Designing a minibinder against a bacterial glycosyltransferase

One leucine, on a strand of the target, lies where a strand and a helix of the starting binder both meet the surface. The target is a glycosyltransferase family 1 protein from an Alphaproteobacteria bacterium, possibly a single domain of it, and the binder has 73 residues. All structures and effects on binding here are computed, with nothing measured at the bench.

Target sequence: MNEIWIAFSGKADIRLLRLLRPGFRHCFALMRVSGQRGGQWLFVDSMLHRLEVRGCDFPVDFDMPRHLRAQGYRVIRAPRLDPAPRFAGIRPFTCVEAMKRLIGLDARFVFTPWQLYRHLVSITRA

Starting binder: QKKYKVKLDNGTIYLDFLKDGRVKVRFVDNKGKEYEYFNIKTSSFDEDFIEALIIVLKYLFGSSSLKYIEKIQ

That leucine is target L51. The binder's fourth strand pairs with the target backbone there and at V53, while its helix lies across target M31, V33, L42 and V44. Every mutation is in the binder, and each trial builds on and is compared with the running best, initially the starting design.

Trial 1. Y37->F, D48->L and L57->V alter a tyrosine resting on target F93, an aspartate whose backbone hydrogen-bonds to target Q40, and a leucine grazing target L51. The set is predicted to be deleterious and is dropped. F37 moves to target L51, and L48 meets target G38 and Q40 without the hydrogen bond, a loss that may outweigh a new salt bridge from binder E47 to target R37.

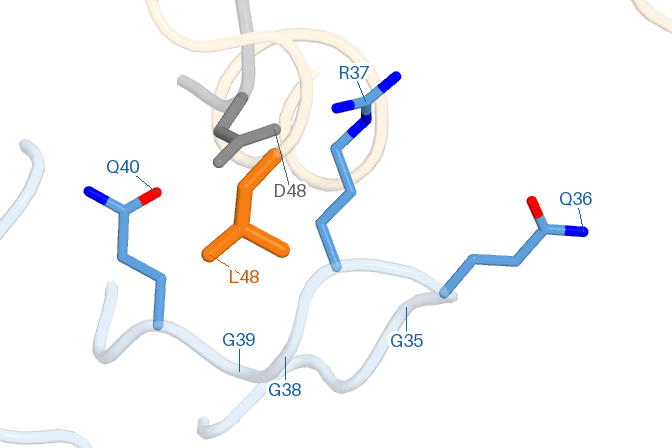
D48->L beside target R37, G38 and Q40, with the old side chain gray, the new one orange and target residues blue. In every panel, a dashed line is a polar contact in that particular model; the description keeps to bonds found in a majority of the models.

Trial 2. Next come Y59->E, L60->W and F61->H. Y59 hydrogen-bonds to target N2 and touches M31, R80 and L102; L60 sits among target L51, F93, A98 and L102; F61 brushes target F87 and I90. The calculation disfavors the combination. W60 keeps much of its site and H61 loses contact, while E59 retains only target R80, through a salt bridge that is probably poor compensation for the ring's broad contact.

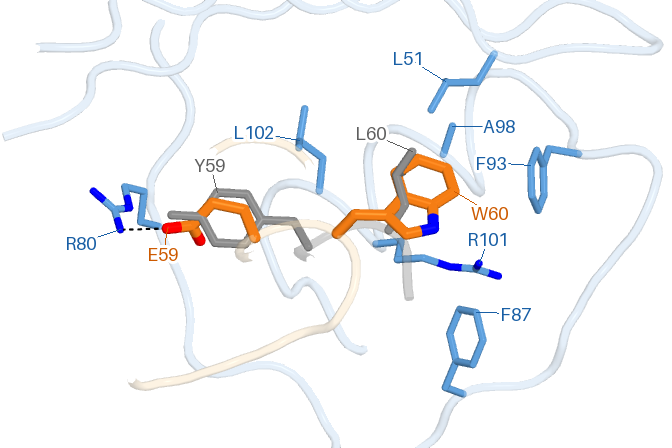
L60->W and Y59->E near target L51, R80, F93, A98 and R101.

Trial 3. I40->G removes a side chain lying against target L51, while T42->L and F61->W enlarge residues that skim target V53 and F87, respectively. The result is far inferior by the score. The binder cannot be placed reliably, so any explanation is tentative, but glycine would both strip the cover from target L51 and loosen the pairing strand.

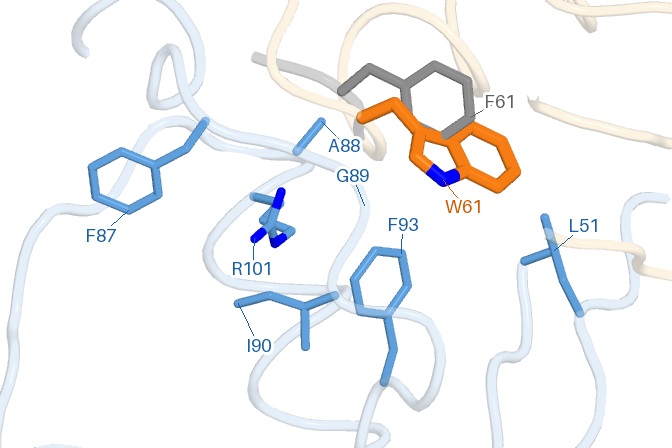
F61->W with target F87, I90 and F93.

Trial 4. N10->R changes a loop residue with no lasting target contact, and L57->S a helix residue just reaching target L51. The modelled interaction gets weaker. R10 only grazes target P85, and S57 loses touch. These small differences explain little, though serine may support the helix less well.

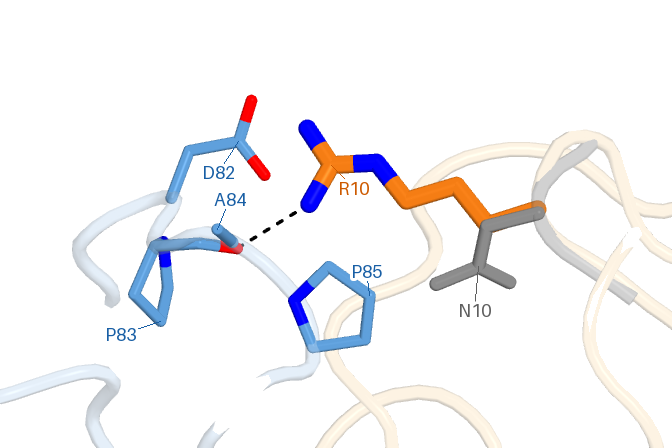
N10->R near target P85, with the old binder laid onto the new pose.

Trial 5. F49->Y adds a hydroxyl to a ring lying on target L42, V53 and R54, and L60->N replaces the leucine beside target L51 and A98. The pair is predicted to be deleterious, and the binder shifts. Y49 hydrogen-bonds to the backbone of target V53 but leaves R54, and N60 keeps only target F93. A small amide probably suits this largely nonpolar site poorly.

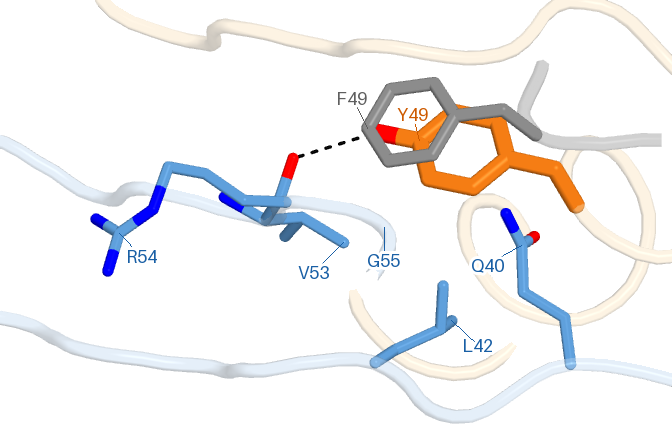
F49->Y against target L42, V53 and R54.

Trial 6. I55->Y and F61->Y put tyrosines at positions in slight contact with the target, the first at V33 and the second at F87 and I90. The change is predicted to be neutral, and the running best stands. Y55 finds no partner and Y61 settles on target G89, suggesting some tolerance at these peripheral positions.

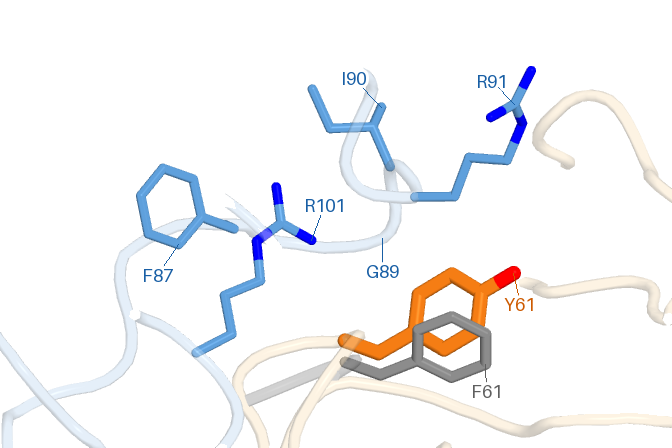
F61->Y near target F87, G89 and I90.

Trial 7. Y37->E, I55->A and L60->E replace residues touching target F93, V33 and the L51 site, respectively. The calculation strongly disfavors them and yields no trustworthy placement. Bringing two carboxylates to nonpolar surface is a plausible cause.

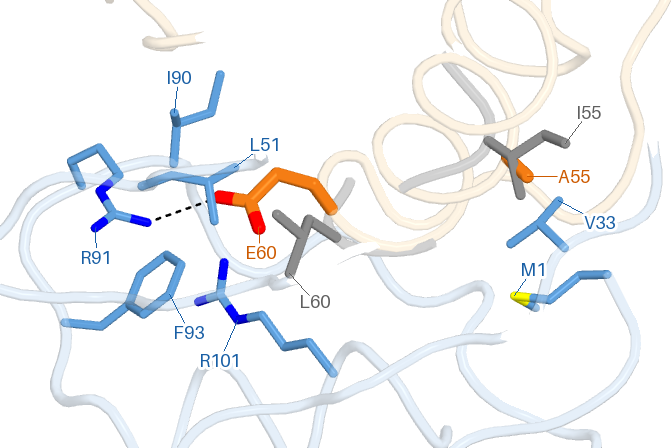
L60->E and I55->A with target V33, L51, F93 and R101.

Trial 8. Y37->F, at target F93, comes with A52->I, against target V33 and L42, and L60->F, in the L51 site. The modelled interaction gets much weaker. F37 moves to target I90, I52 keeps the alanine's partners, and F60 reaches target V44, while binder V56 loses V44 and binder D48 loses its hydrogen bond. Extra bulk may be prying the helix away.

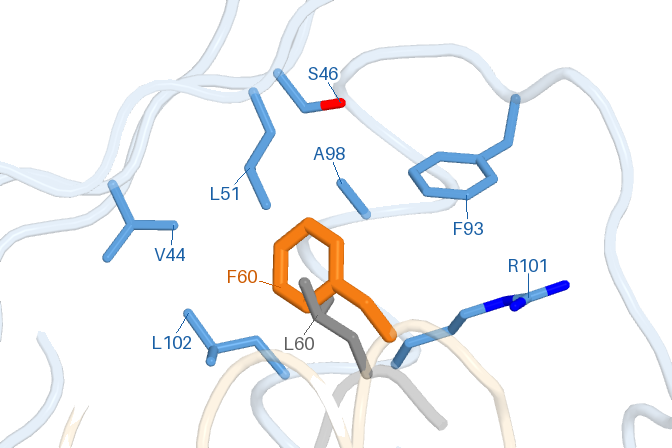
L60->F among target V44, L51, F93, A98 and L102.

Trial 9. Y35->M replaces a ring lying on target I90, and L60->W enlarges the leucine between target L51, F93, A98 and L102. This is predicted to be beneficial and becomes the running best. W60 spans target L51, P92, A98 and R101, and M35 meets target F87. Binder E36 also gains target F87 and a salt bridge to R101. The indole seems to suit this mix of nonpolar surface and arginine, though trial 2 shows that it cannot carry just any companions.

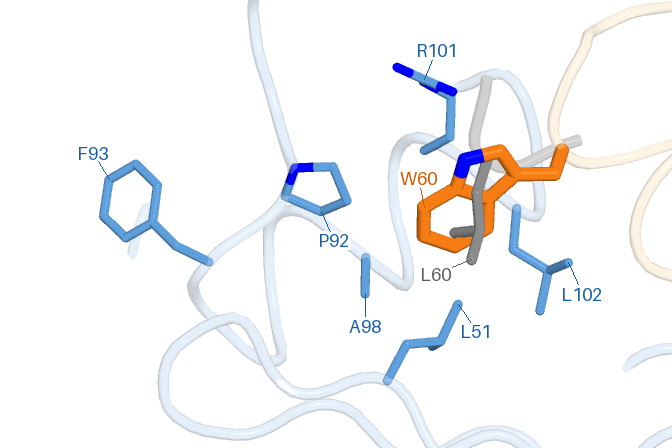
L60->W among target L51, P92, A98 and R101.

Trial 10. E36->Y, I40->Y and Y59->Q alter the partner of target R101, the cover on target L51 and V53, and the ring against target N2, I4, M31 and R80. The design is far inferior by the score. The binder moves, Y36 loses contact, Y40 hardly reaches its partners, and Q59 turns to target L102. Binder K41 also loses its backbone pairing with target L51, so several anchors appear to fail together.

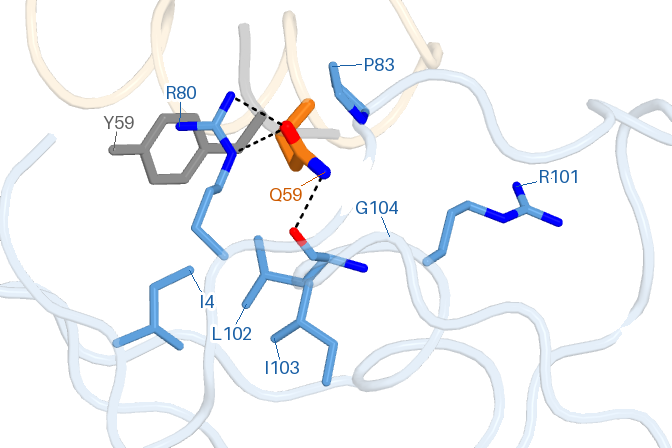
Y59->Q near target I4, R80 and L102.

Trial 11. E47->D shortens a residue grazing target R37, E51->N replaces one touching target G35 and hydrogen-bonding to the Q36 backbone, and W60->Q removes the indole from target L51 and R101. The calculation disfavors the set. D47 and N51 lose contact, and Q60 offers only a hydrogen bond to the backbone of target A98. As in trial 5, an amide seems a poor substitute for nonpolar bulk.

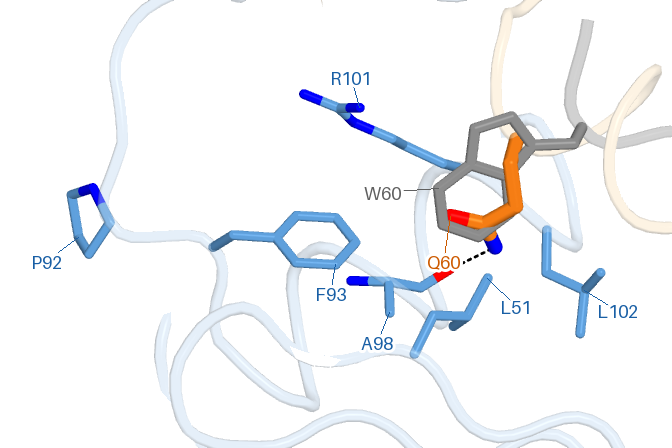
W60->Q beside target L51, A98 and R101.

Trial 12. D48->N neutralizes a residue now salt-bridged to target R37, and F49->W enlarges the ring on target L42, V53 and R54. The modelled interaction weakens. N48 still touches target R37, and W49 extends to target Q40 and G55. The wider contact may not repay the lost charge pair, or the indole may simply fit less well.

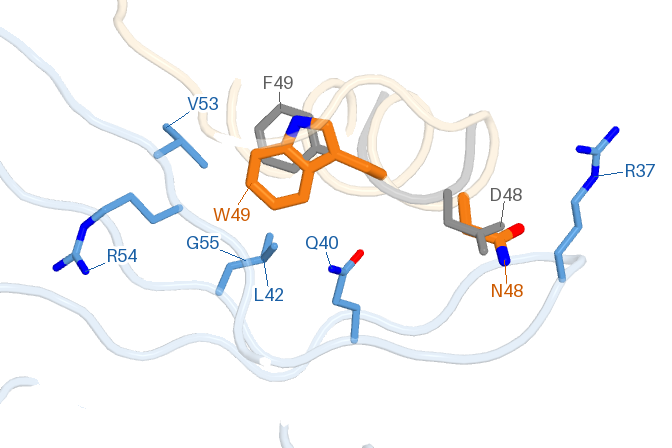
F49->W and D48->N with target R37, Q40, L42, V53 and R54.

Trial 13. F45->D changes a loop residue clear of the target, A52->G trims the methyl against target V33 and L42, and F61->H swaps the ring on target F87. The calculation favors the set, and all are carried forward. D45 stays clear, G52 only skims the surface, and H61 keeps target F87. The contacts do not explain the gain, although a preference for little bulk at binder position 52 would fit trial 8.

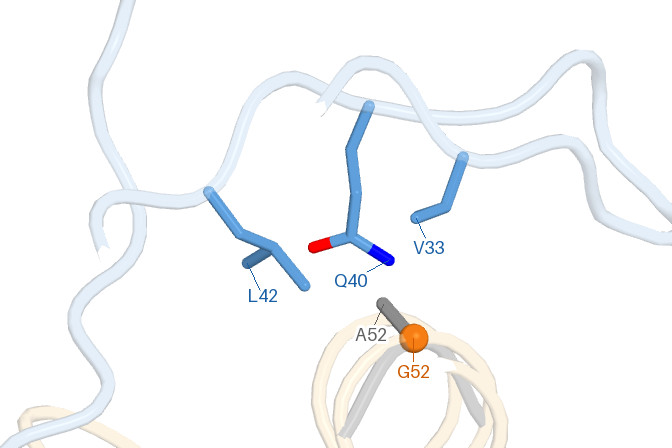
A52->G facing target V33, Q40 and L42.

Trial 14. D20->G alters a loop away from the interface, T42->V a residue grazing target V53, and S43->T one that touches target R54 and hydrogen-bonds to the G55 backbone. The design is superior by the score and becomes the running best. G20 and V42 gain no contacts, while T43 keeps the serine's and adds backbone pairing with target V53. Threonine's liking for extended conformations may firm up the strand's end.

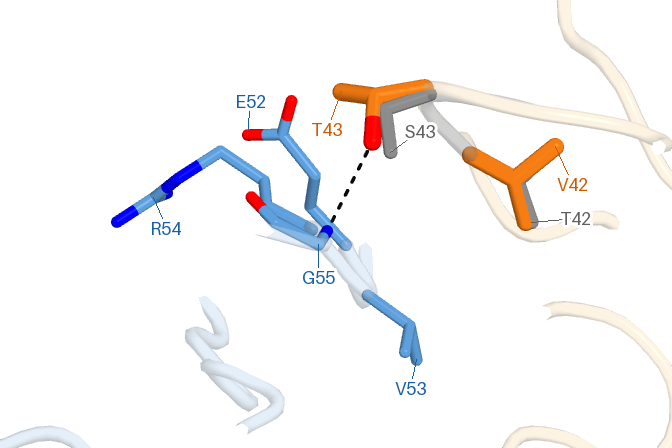
S43->T and T42->V along target V53, R54 and G55.

Trial 15. E36->K reverses the charge facing target R101, L53->N replaces a leucine on target V53, and V56->I enlarges a valine on target M31 and V44. The set is predicted to be strongly deleterious. The binder shifts, and K36 and N53 lose contact, although I56 adds target V53. Charge repulsion and lost hydrophobic contact probably both contribute.

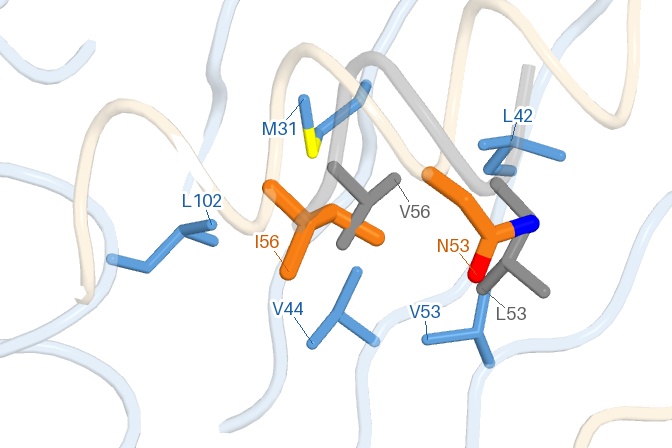
V56->I and L53->N near target M31, V44 and V53.

Trial 16. E36->V removes the carboxylate paired with target R101, K41->Q a positive charge close to target R50, and Y59->M the ring that hydrogen-bonds to target N2. The outcome is inferior by the score. Q41 keeps the strand pairing without the like-charge clash, but V36 loses contact and M59 gives up target N2 while retaining I4, M31 and R80. Those losses likely outweigh any relief.

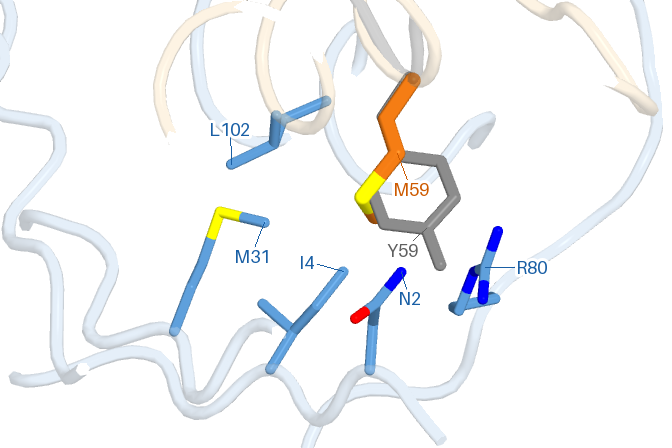
Y59->M among target N2, I4, M31 and R80.

Trial 17. V42->L enlarges the residue skimming target V53, D48->G removes the carboxylate paired with target R37, and G62->F adds a ring where the binder brushes target R80 and P85. The modelled interaction becomes much weaker. L42 gains nothing, and G48 keeps only its backbone hydrogen bond. F62 reaches target P83, R86 and R101, perhaps displacing its neighbors, since binder F27 and E36 leave target F87 and binder I40 leaves target L51.

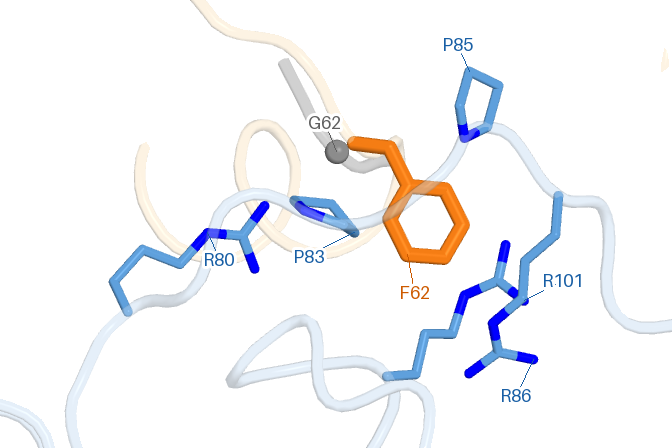
G62->F near target P83, R86 and R101.

The overall best is the design from trial 14, carrying D20->G, Y35->M, T42->V, S43->T, F45->D, A52->G, L60->W and F61->H. It is far superior to the start by the score, and its interface is predicted with confidence.

Final binder: QKKYKVKLDNGTIYLDFLKGGRVKVRFVDNKGKEMEYFNIKVTSDDEDFIEGLIIVLKYWHGSSSLKYIEKIQ

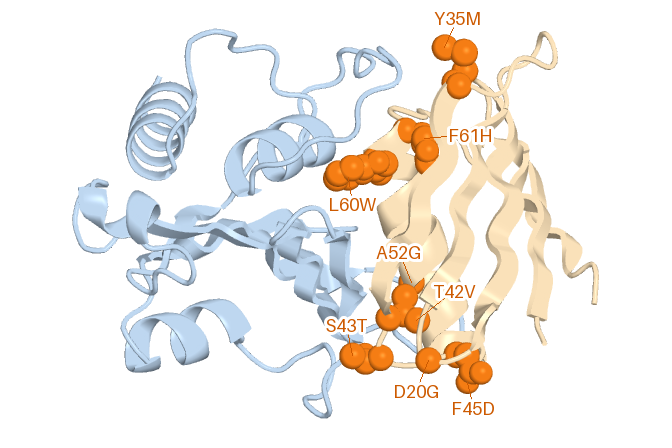
The whole final complex, with the target pale blue, the binder pale orange and side chains that differ from the start as orange spheres.

Because mutations always came in groups, what this target wants is inferred from patterns. The predictions favor backbone pairing with target L51 and V53 through binder K41 and T43, with I40 covering target L51. Along the binder helix they favor nonpolar F49, L53 and V56 against the target's strands, tyrosine at 59 for both its ring and its hydrogen bond to target N2, and tryptophan at 60 between target L51, A98 and R101. Binder F27, M35 and H61 gather around target F87, while acidic E36 and D48 pair with target R101 and R37.

The predictions disfavor sets that remove either of those acids, replace binder I40, F49 or Y59, or put polar side chains at binder positions 53 and 60. They also argue against extra bulk at binder positions 42, 52 and 62, even where a larger residue reaches more of the target.